Interviewer: Which surface of the target, a NIPSNAP domain-containing protein from Alphaproteobacteria, does this nanobody cover?

Designer: Mainly two helical stretches rich in alanine and leucine, with a few acidic residues nearby. All structures and binding effects here are computed predictions, not measurements.

Interviewer: The target sequence is MPHYQTELYSAKPAWLALSRQGRQQFFTAIGSAMPALSALGVELITFGKVDQSKLHAASQTFFAVWRCPDATALEALVSGIAQSGWHEYFDTINAGGKGTDFAGHLTQLGEAA

The starting binder is EVQLVESGGGLVQPGGSLRLSCAASGVTSSINAMGWFRQAPGKGREFVATHARLPDGTRTNYADSVKGRFTISRDNAGNSVYLQMNSLRAEDTAVYYCLFVELRGGRLRLIDAYWGQGTQVTVSS

Co-folded model of the target and the binder:
Amino acid sequence: MPHYQTELYSAKPAWLALSRQGRQQFFTAIGSAMPALSALGVELITFGKVDQSKLHAASQTFFAVWRCPDATALEALVSGIAQSGWHEYFDTINAGGKGTDFAGHLTQLGEAA
Amino acid sequence: EVQLVESGGGLVQPGGSLRLSCAASGVTSSINAMGWFRQAPGKGREFVATHARLPDGTRTNYADSVKGRFTISRDNAGNSVYLQMNSLRAEDTAVYYCLFVELRGGRLRLIDAYWGQGTQVTVSS
């Protein structure tokens, strides 16, 4: 019953204005929060730069994909990221929810109102 | 405030066993996780094992380097976590830290992670 969170994000002016030292301090703070998420079973699957050359590519610069064991862990991830100060520095769009299989998803699409 | 007391470290020969204990006080949520991290001299703190109590059940996870040798468990009350370490190797030498994290109202706060003082494990012939 895994839940997944996809993030798409781009740097804000506040991030662009930070010195190298300021950015490093923020990375250190993020790193120190990761053990709590790992203890809850949250897994960072991957992340990278959006390939802007692809059809219907997102306008955001970066992406990350997370796997959570359930909805409670997904909420903890969302709240943890917000608490970290992330949104001061990155404009972020989230798409997260309970995963399903191919047949289950076709059912979801077929029932869309 | 959550406080953690670790115990069980010591000196042991390669191939030996130790059992670490961590007792939590001040726990307020049934949705929480307890686990172990370790730090060898000159290295960063690394994940060892975790035991999480989530609404849809309990989960355990282990670092690849300890799978099959270490077992994490909790007492029935859930306030203490144990790490049974078997087949110890020299590379297991480190300070072992207990971590406790809890969710209140389903949310993780910046101060929701609590660390113990650490207990030394030394594997040497």

Numbering is sequential along each chain, not an antibody scheme, and every change is to the binder. In CDR2, D56 rests against the target's D70. How does D56->E rank against the starting design?

Designer: The variant appears stronger in the prediction and becomes the current lead. E56 still sits near the like charge of D70, but its extra length probably allows its new hydrogen bond to the target's T72. The binder's R59 also gains a salt bridge to D70.

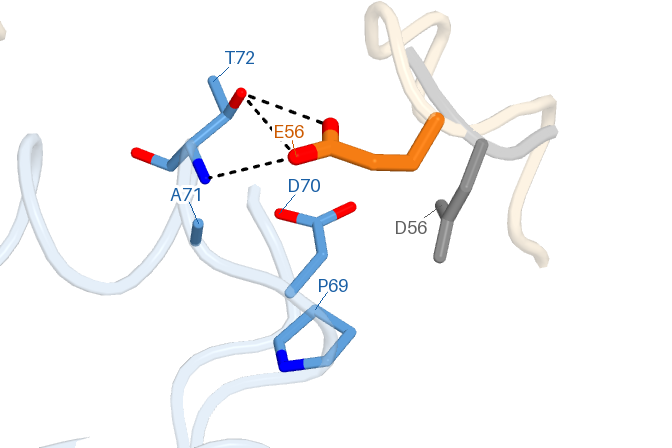
D56->E by the target's P69, D70, A71 and T72, with the old side chain gray, the new one orange and target residues blue. These views use one predicted model apiece and draw its polar contacts as dashes; the text follows the consensus of the predictions, so the two can differ.

Interviewer: Its neighbor P55 lies against the target's T72. What happens with P55->A?

Designer: Predicted binding is roughly unchanged, so proline stays. Alanine only grazes the target, and both new bonds from the previous variant disappear. Other CDR2 contacts with the target's P69 and D70 may compensate.

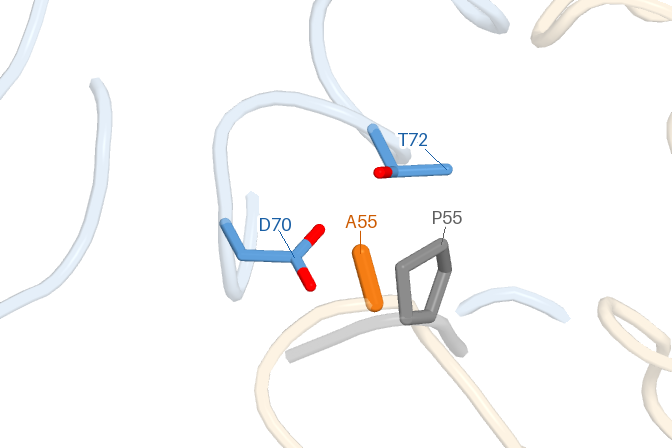
P55->A beside the target's D70 and T72.

Interviewer: T50, also in CDR2, touches the target's A39 and hydrogen-bonds to its backbone. Would T50->I outcompete the current lead?

Designer: No, it is predicted to lose badly, and no reliable binding arrangement emerges. Isoleucine is larger and lacks threonine's hydroxyl, so it probably sacrifices the hydrogen bond and crowds the site.

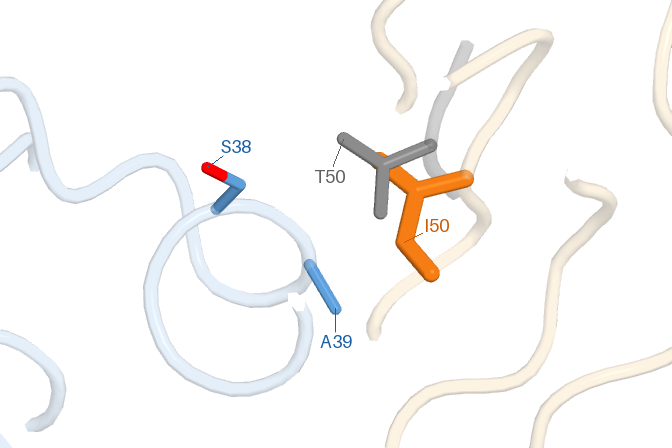
T50->I near the target's S38 and A39.

Interviewer: In CDR3, R109 just brushes the target's Q83. Could R109->M give a tighter hold?

Designer: Yes, the modelled hold is tighter, and this becomes the current lead. M109 lies against the target's E75 and A76, with backbone hydrogen bonds to S79 and Q83. The binder's I111 now reaches A76 too, though R107 loses its salt bridge to the target's E75. An uncharged side chain probably settles onto this helix more readily.

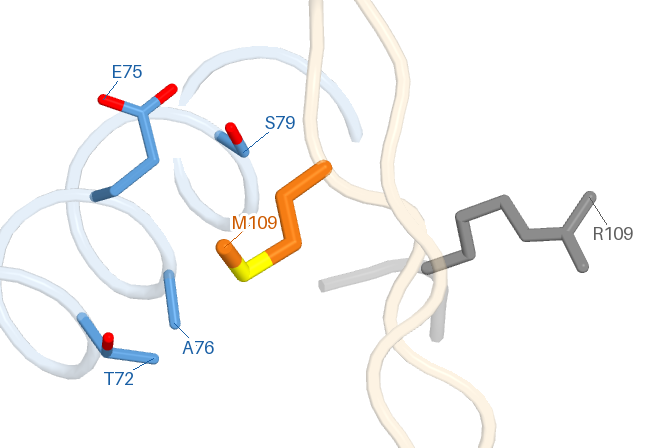
R109->M near the target's T72, E75, A76 and S79, with the old binder laid onto the new pose.

Interviewer: With M109 on that helix and L110 skimming the target's Q83, is M109->D/L110->N an upgrade?

Designer: No, a predicted downgrade. Both new residues merely graze Q83, and methionine's contacts are gone. A short, negative aspartate seems ill suited to the target's E75 and A76, but the paired changes share the blame.

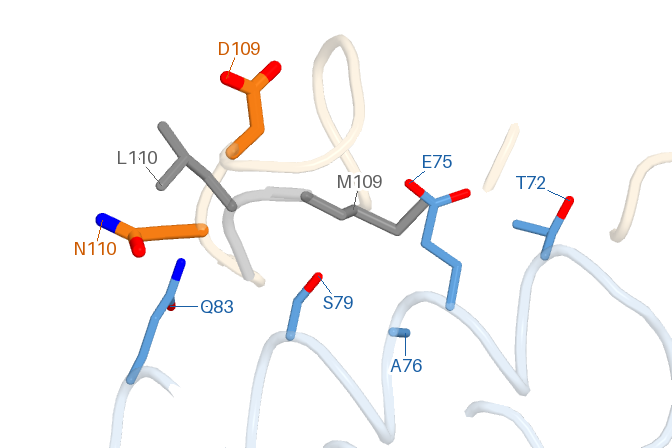
M109->D/L110->N with the target's T72, E75, A76, S79 and Q83.

Interviewer: L103 in CDR3 touches the target's L40 and A76, one from each helix. Is binding lower or higher after L103->F?

Designer: Far lower, by prediction, with no dependable pose. Phenylalanine is also hydrophobic, but its rigid ring probably cannot fit where leucine does.

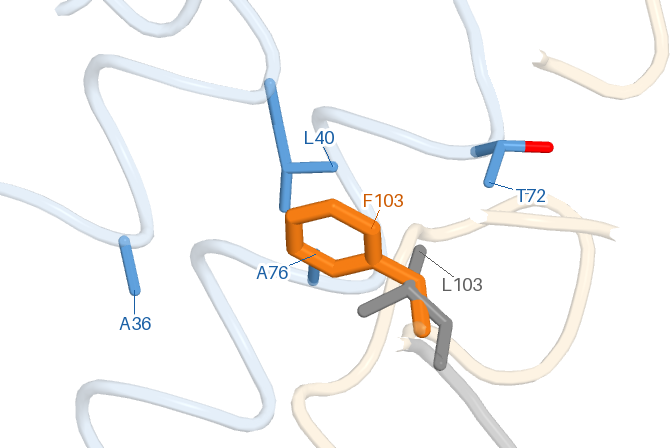
L103->F laid onto the earlier design's pose, with the target's A36, L40, T72 and A76.

Interviewer: L99, early in CDR3, rests on the target's P35. Which binds more strongly, L99->N or the current lead?

Designer: The current lead, by a wide predicted margin. Asparagine leaves P35 and hardly reaches the target's A39. Proline's nonpolar ring likely needs a hydrophobic partner here.

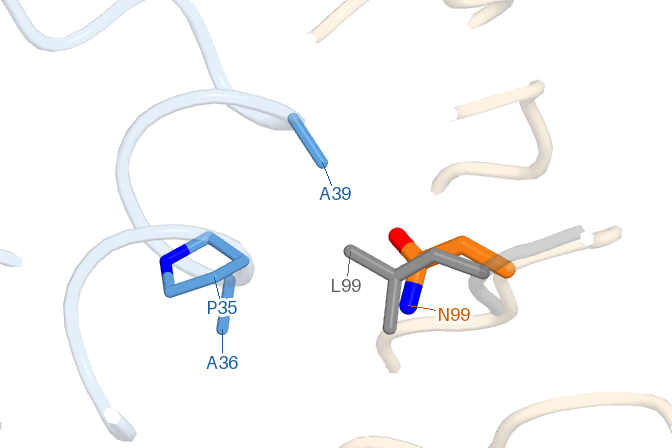
L99->N near the target's P35, A36 and A39.

Interviewer: L103 spans the target's L40 and A76, while R107 grazes its E75. What happens with L103->M/R107->Q?

Designer: Predicted binding gets weaker. M103 keeps both contacts and adds the target's T72, Q107 still grazes E75, and the binder's M109 loses touch with A76. Leucine's shape or arginine's charge may be missed, but this pair cannot separate the two.

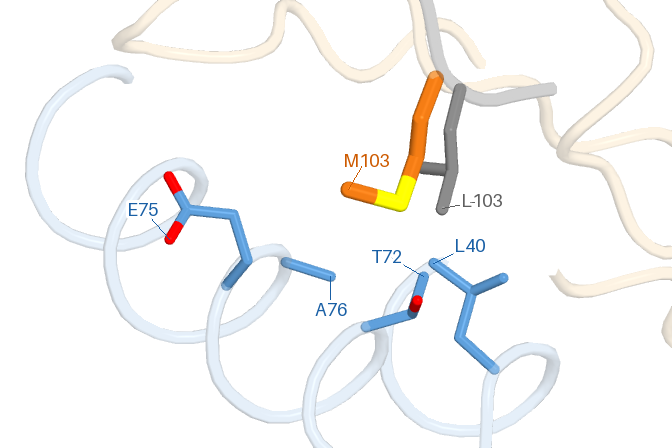
L103->M among the target's L40, T72, E75 and A76.

Interviewer: L110 makes only glancing contact with the target's Q83. Would L110->M outcompete the current lead?

Designer: Plausibly not; the predictions are evenly matched, so leucine stays. Methionine touches Q83 just as lightly, suggesting this position is peripheral.

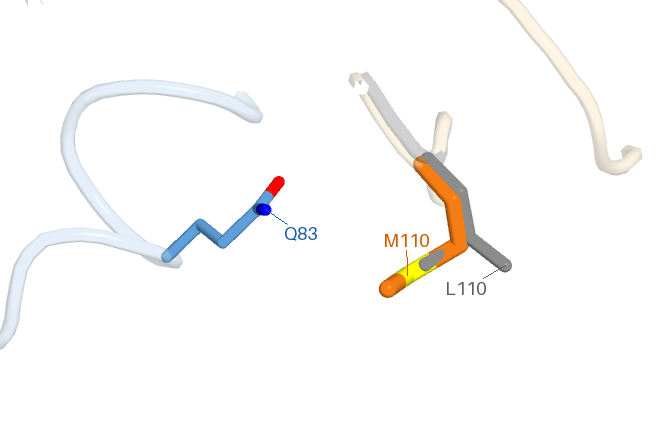
L110->M beside the target's Q83.

Interviewer: Next to L110, I111 sits on the target's A76. Could L110->F/I111->Y tighten the hold?

Designer: No, the computed hold is looser. F110 presses on the target's Q83, and Y111 trades A76 for its A36, L37 and G80. Touching more residues need not mean fitting better, and these contacts do not explain the loss.

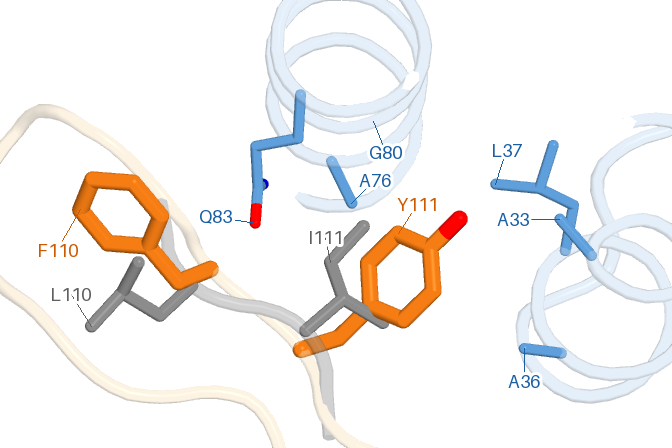
L110->F/I111->Y with the target's A33, A36, L37, A76, G80 and Q83.

Interviewer: E56 now contacts the target's D70 and hydrogen-bonds to its A71 and T72, while M109 covers its E75 and A76. Is E56->Q/M109->W an upgrade?

Designer: More of a sidegrade in the prediction, and neither change is kept. Q56 removes the like-charge pairing but loses those hydrogen bonds. W109 lies against T72 and E75 and hydrogen-bonds to E75. Gains and losses may cancel.

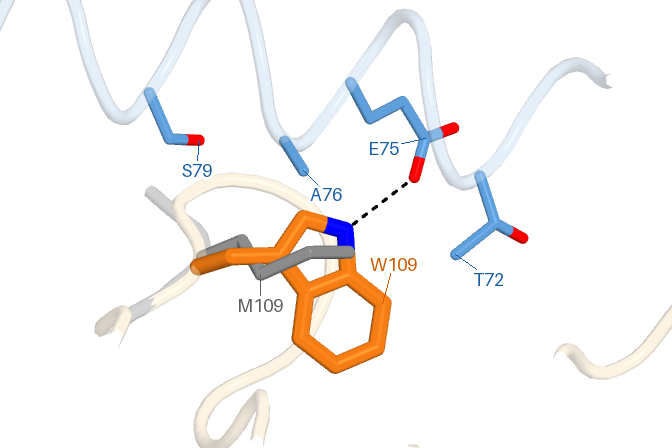
M109->W by the target's T72, E75, A76 and S79.

Interviewer: Neither G57 in CDR2 nor G105 in CDR3 has a consistent target contact. Is binding lower or higher after G57->I/G105->R?

Designer: Higher, as modelled, making this the current lead. I57 settles against the target's P69, and R105 forms a salt bridge with its E75. Both pairings make chemical sense, though neither can take sole credit. The gain comes despite the binder's E56 losing its hydrogen bonds to the target's T72, and R59 its salt bridge to D70.

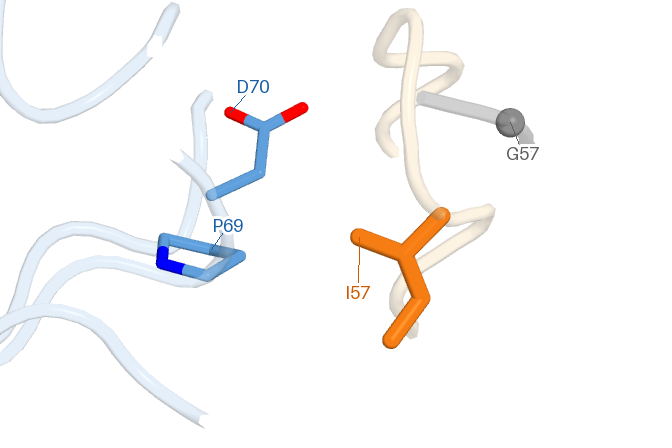
G57->I next to the target's P69 and D70.

Interviewer: M109 still lies on the target's E75 and A76. How does M109->L rank against the current lead?

Designer: They look equivalent in the prediction, so methionine stays. Leucine covers the same residues, and its backbone bonds to the target's S79 instead of Q83. Either hydrophobic side chain seems adequate.

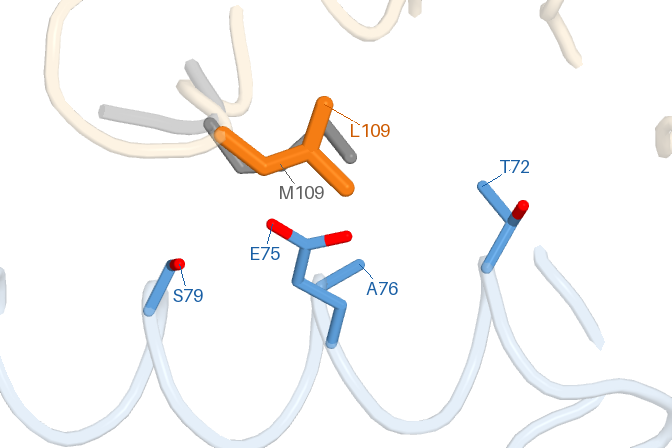
M109->L with the target's T72, E75, A76 and S79.

Interviewer: The binder's A33, in CDR1, nestles against the target's A39 and L40. What happens with A33->F?

Designer: Predicted binding gets much weaker, and the complex has no convincing pose. Where a methyl group already touches the target, there is probably no room for a ring.

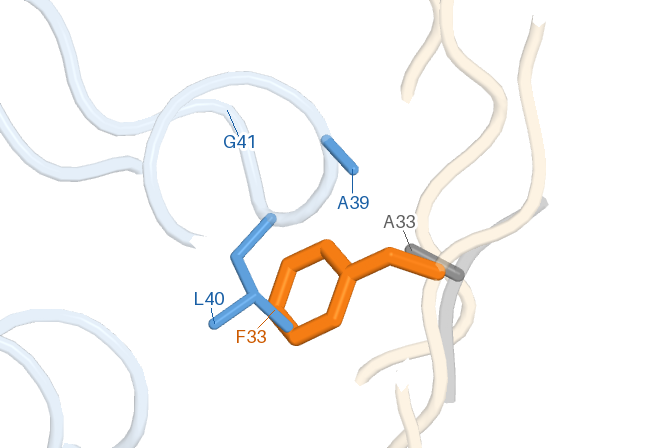
A33->F laid onto the earlier design's pose, by the target's A39, L40 and G41.

Interviewer: In CDR2, A52 meets the target's L40 and P55 its T72. Would A52->V/P55->E outcompete the current lead?

Designer: No, it is expected to lose. V52 still touches L40, and E55 even adds a hydrogen bond to T72, so the contacts offer no clear cause. Valine might crowd the site, or another acid near the target's D70 might be unwelcome.

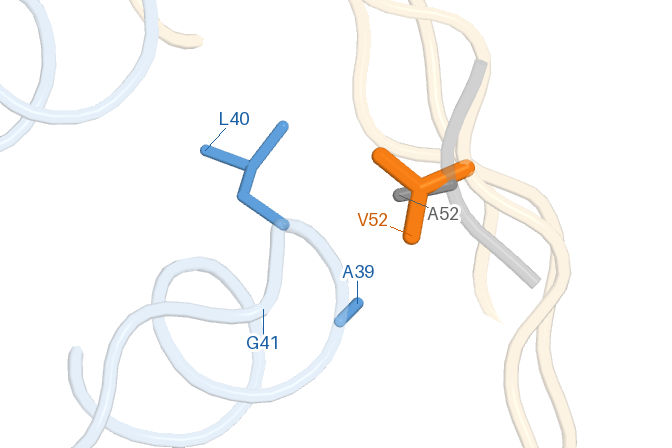
A52->V near the target's A39, L40 and G41.

Interviewer: Could M109->Y, replacing the methionine on the target's E75 and A76, give a tighter hold?

Designer: No, the predicted hold stays similar, and methionine remains. Tyrosine keeps both contacts and extends to the target's T72. This position seems open enough to accept a ring without benefiting from it.

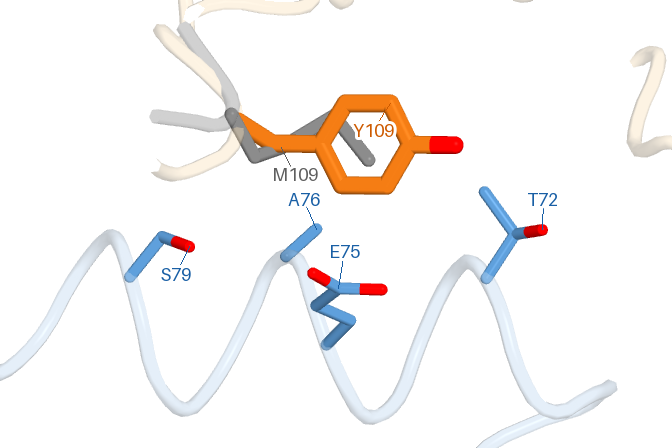
M109->Y alongside the target's T72, E75, A76 and S79.

Interviewer: P55 touches the target's T72, and L99 its P35. Is P55->S/L99->G an upgrade?

Designer: No, a large predicted downgrade. Neither new residue keeps a stable target contact. Losing leucine is the likelier cause, since L99->N alone was costly and P55->A was tolerated, but serine may contribute.

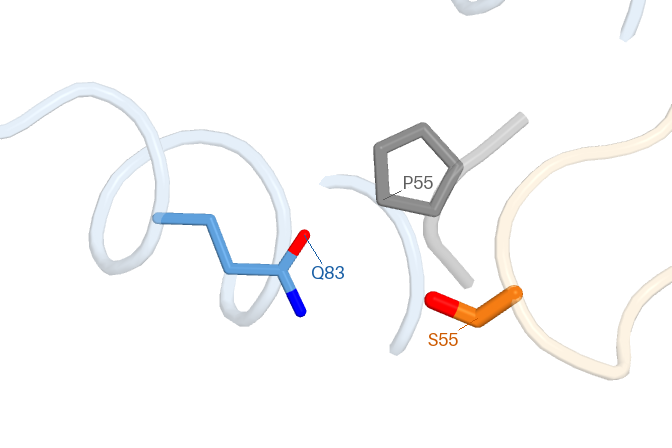
P55->S with the target's Q83, the old binder laid onto the new pose.

Interviewer: I111 rests against the target's A76. Is binding lower or higher after I111->S?

Designer: Much lower, the prediction says. Serine makes no lasting contact, the binder's R105 and M109 lose their grip on the target's E75, and M109 also leaves A76. The binder's L108 moves onto the other helix instead. Isoleucine's hydrophobic bulk may hold this part of CDR3 in position.

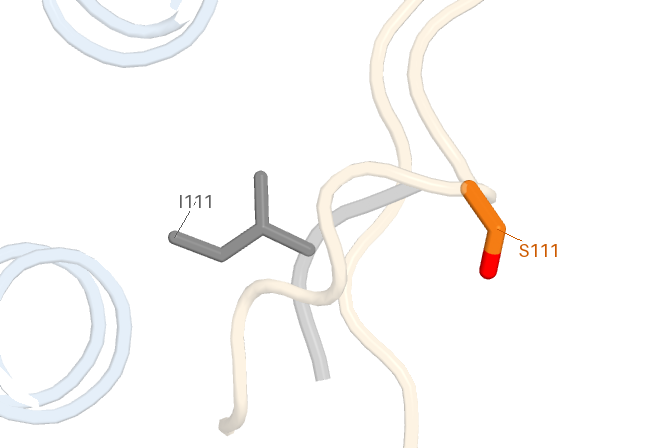
I111->S with the old binder laid onto the new pose and no target residue close enough to draw.

Interviewer: V101 in CDR3 sits against the target's A36 and L40. Which binds more strongly, V101->Y or the current lead?

Designer: The current lead is predicted to be far stronger, and the variant finds no trustworthy pose. Tyrosine is probably too large for valine's place against the helix.

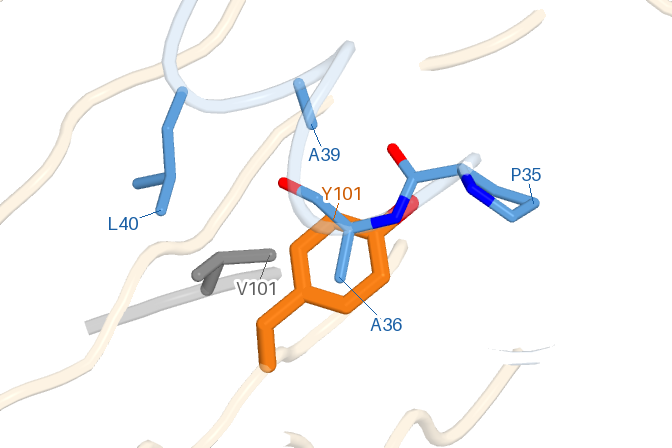
V101->Y laid onto the earlier design's pose, with the target's P35, A36, A39 and L40.

Interviewer: Which design is best overall?

Designer: The one carrying D56->E/G57->I/G105->R/R109->M. It is predicted to bind far better than the start, with a confidently modelled interface.

Its sequence is EVQLVESGGGLVQPGGSLRLSCAASGVTSSINAMGWFRQAPGKGREFVATHARLPEITRTNYADSVKGRFTISRDNAGNSVYLQMNSLRAEDTAVYYCLFVELRRGRLMLIDAYWGQGTQVTVSS

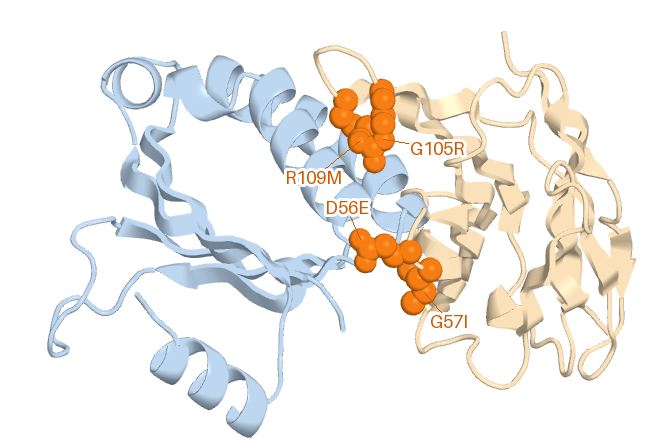
The final complex, with the target pale blue, the binder pale orange and side chains that differ from the start as orange spheres.

Interviewer: So what does this target want from a binder?

Designer: The predictions favor a close, mostly nonpolar fit over the target's P35, A36, A39, L40 and A76. On the binder, that means small A33, compact V101, aliphatic L99, L103 and I111, and T50 hydrogen-bonding to the target's backbone. The framework's F37 and W115 also cover the target's P35.

Around that core, they favor glutamate over aspartate at binder position 56, and I57 together with R105, facing the target's P69 and E75 respectively. Position 109 suits a sizable uncharged residue such as methionine, leucine or tyrosine. They argue against rings at binder positions 33, 101 and 103, isoleucine at 50, and small or polar replacements at 99 and 111.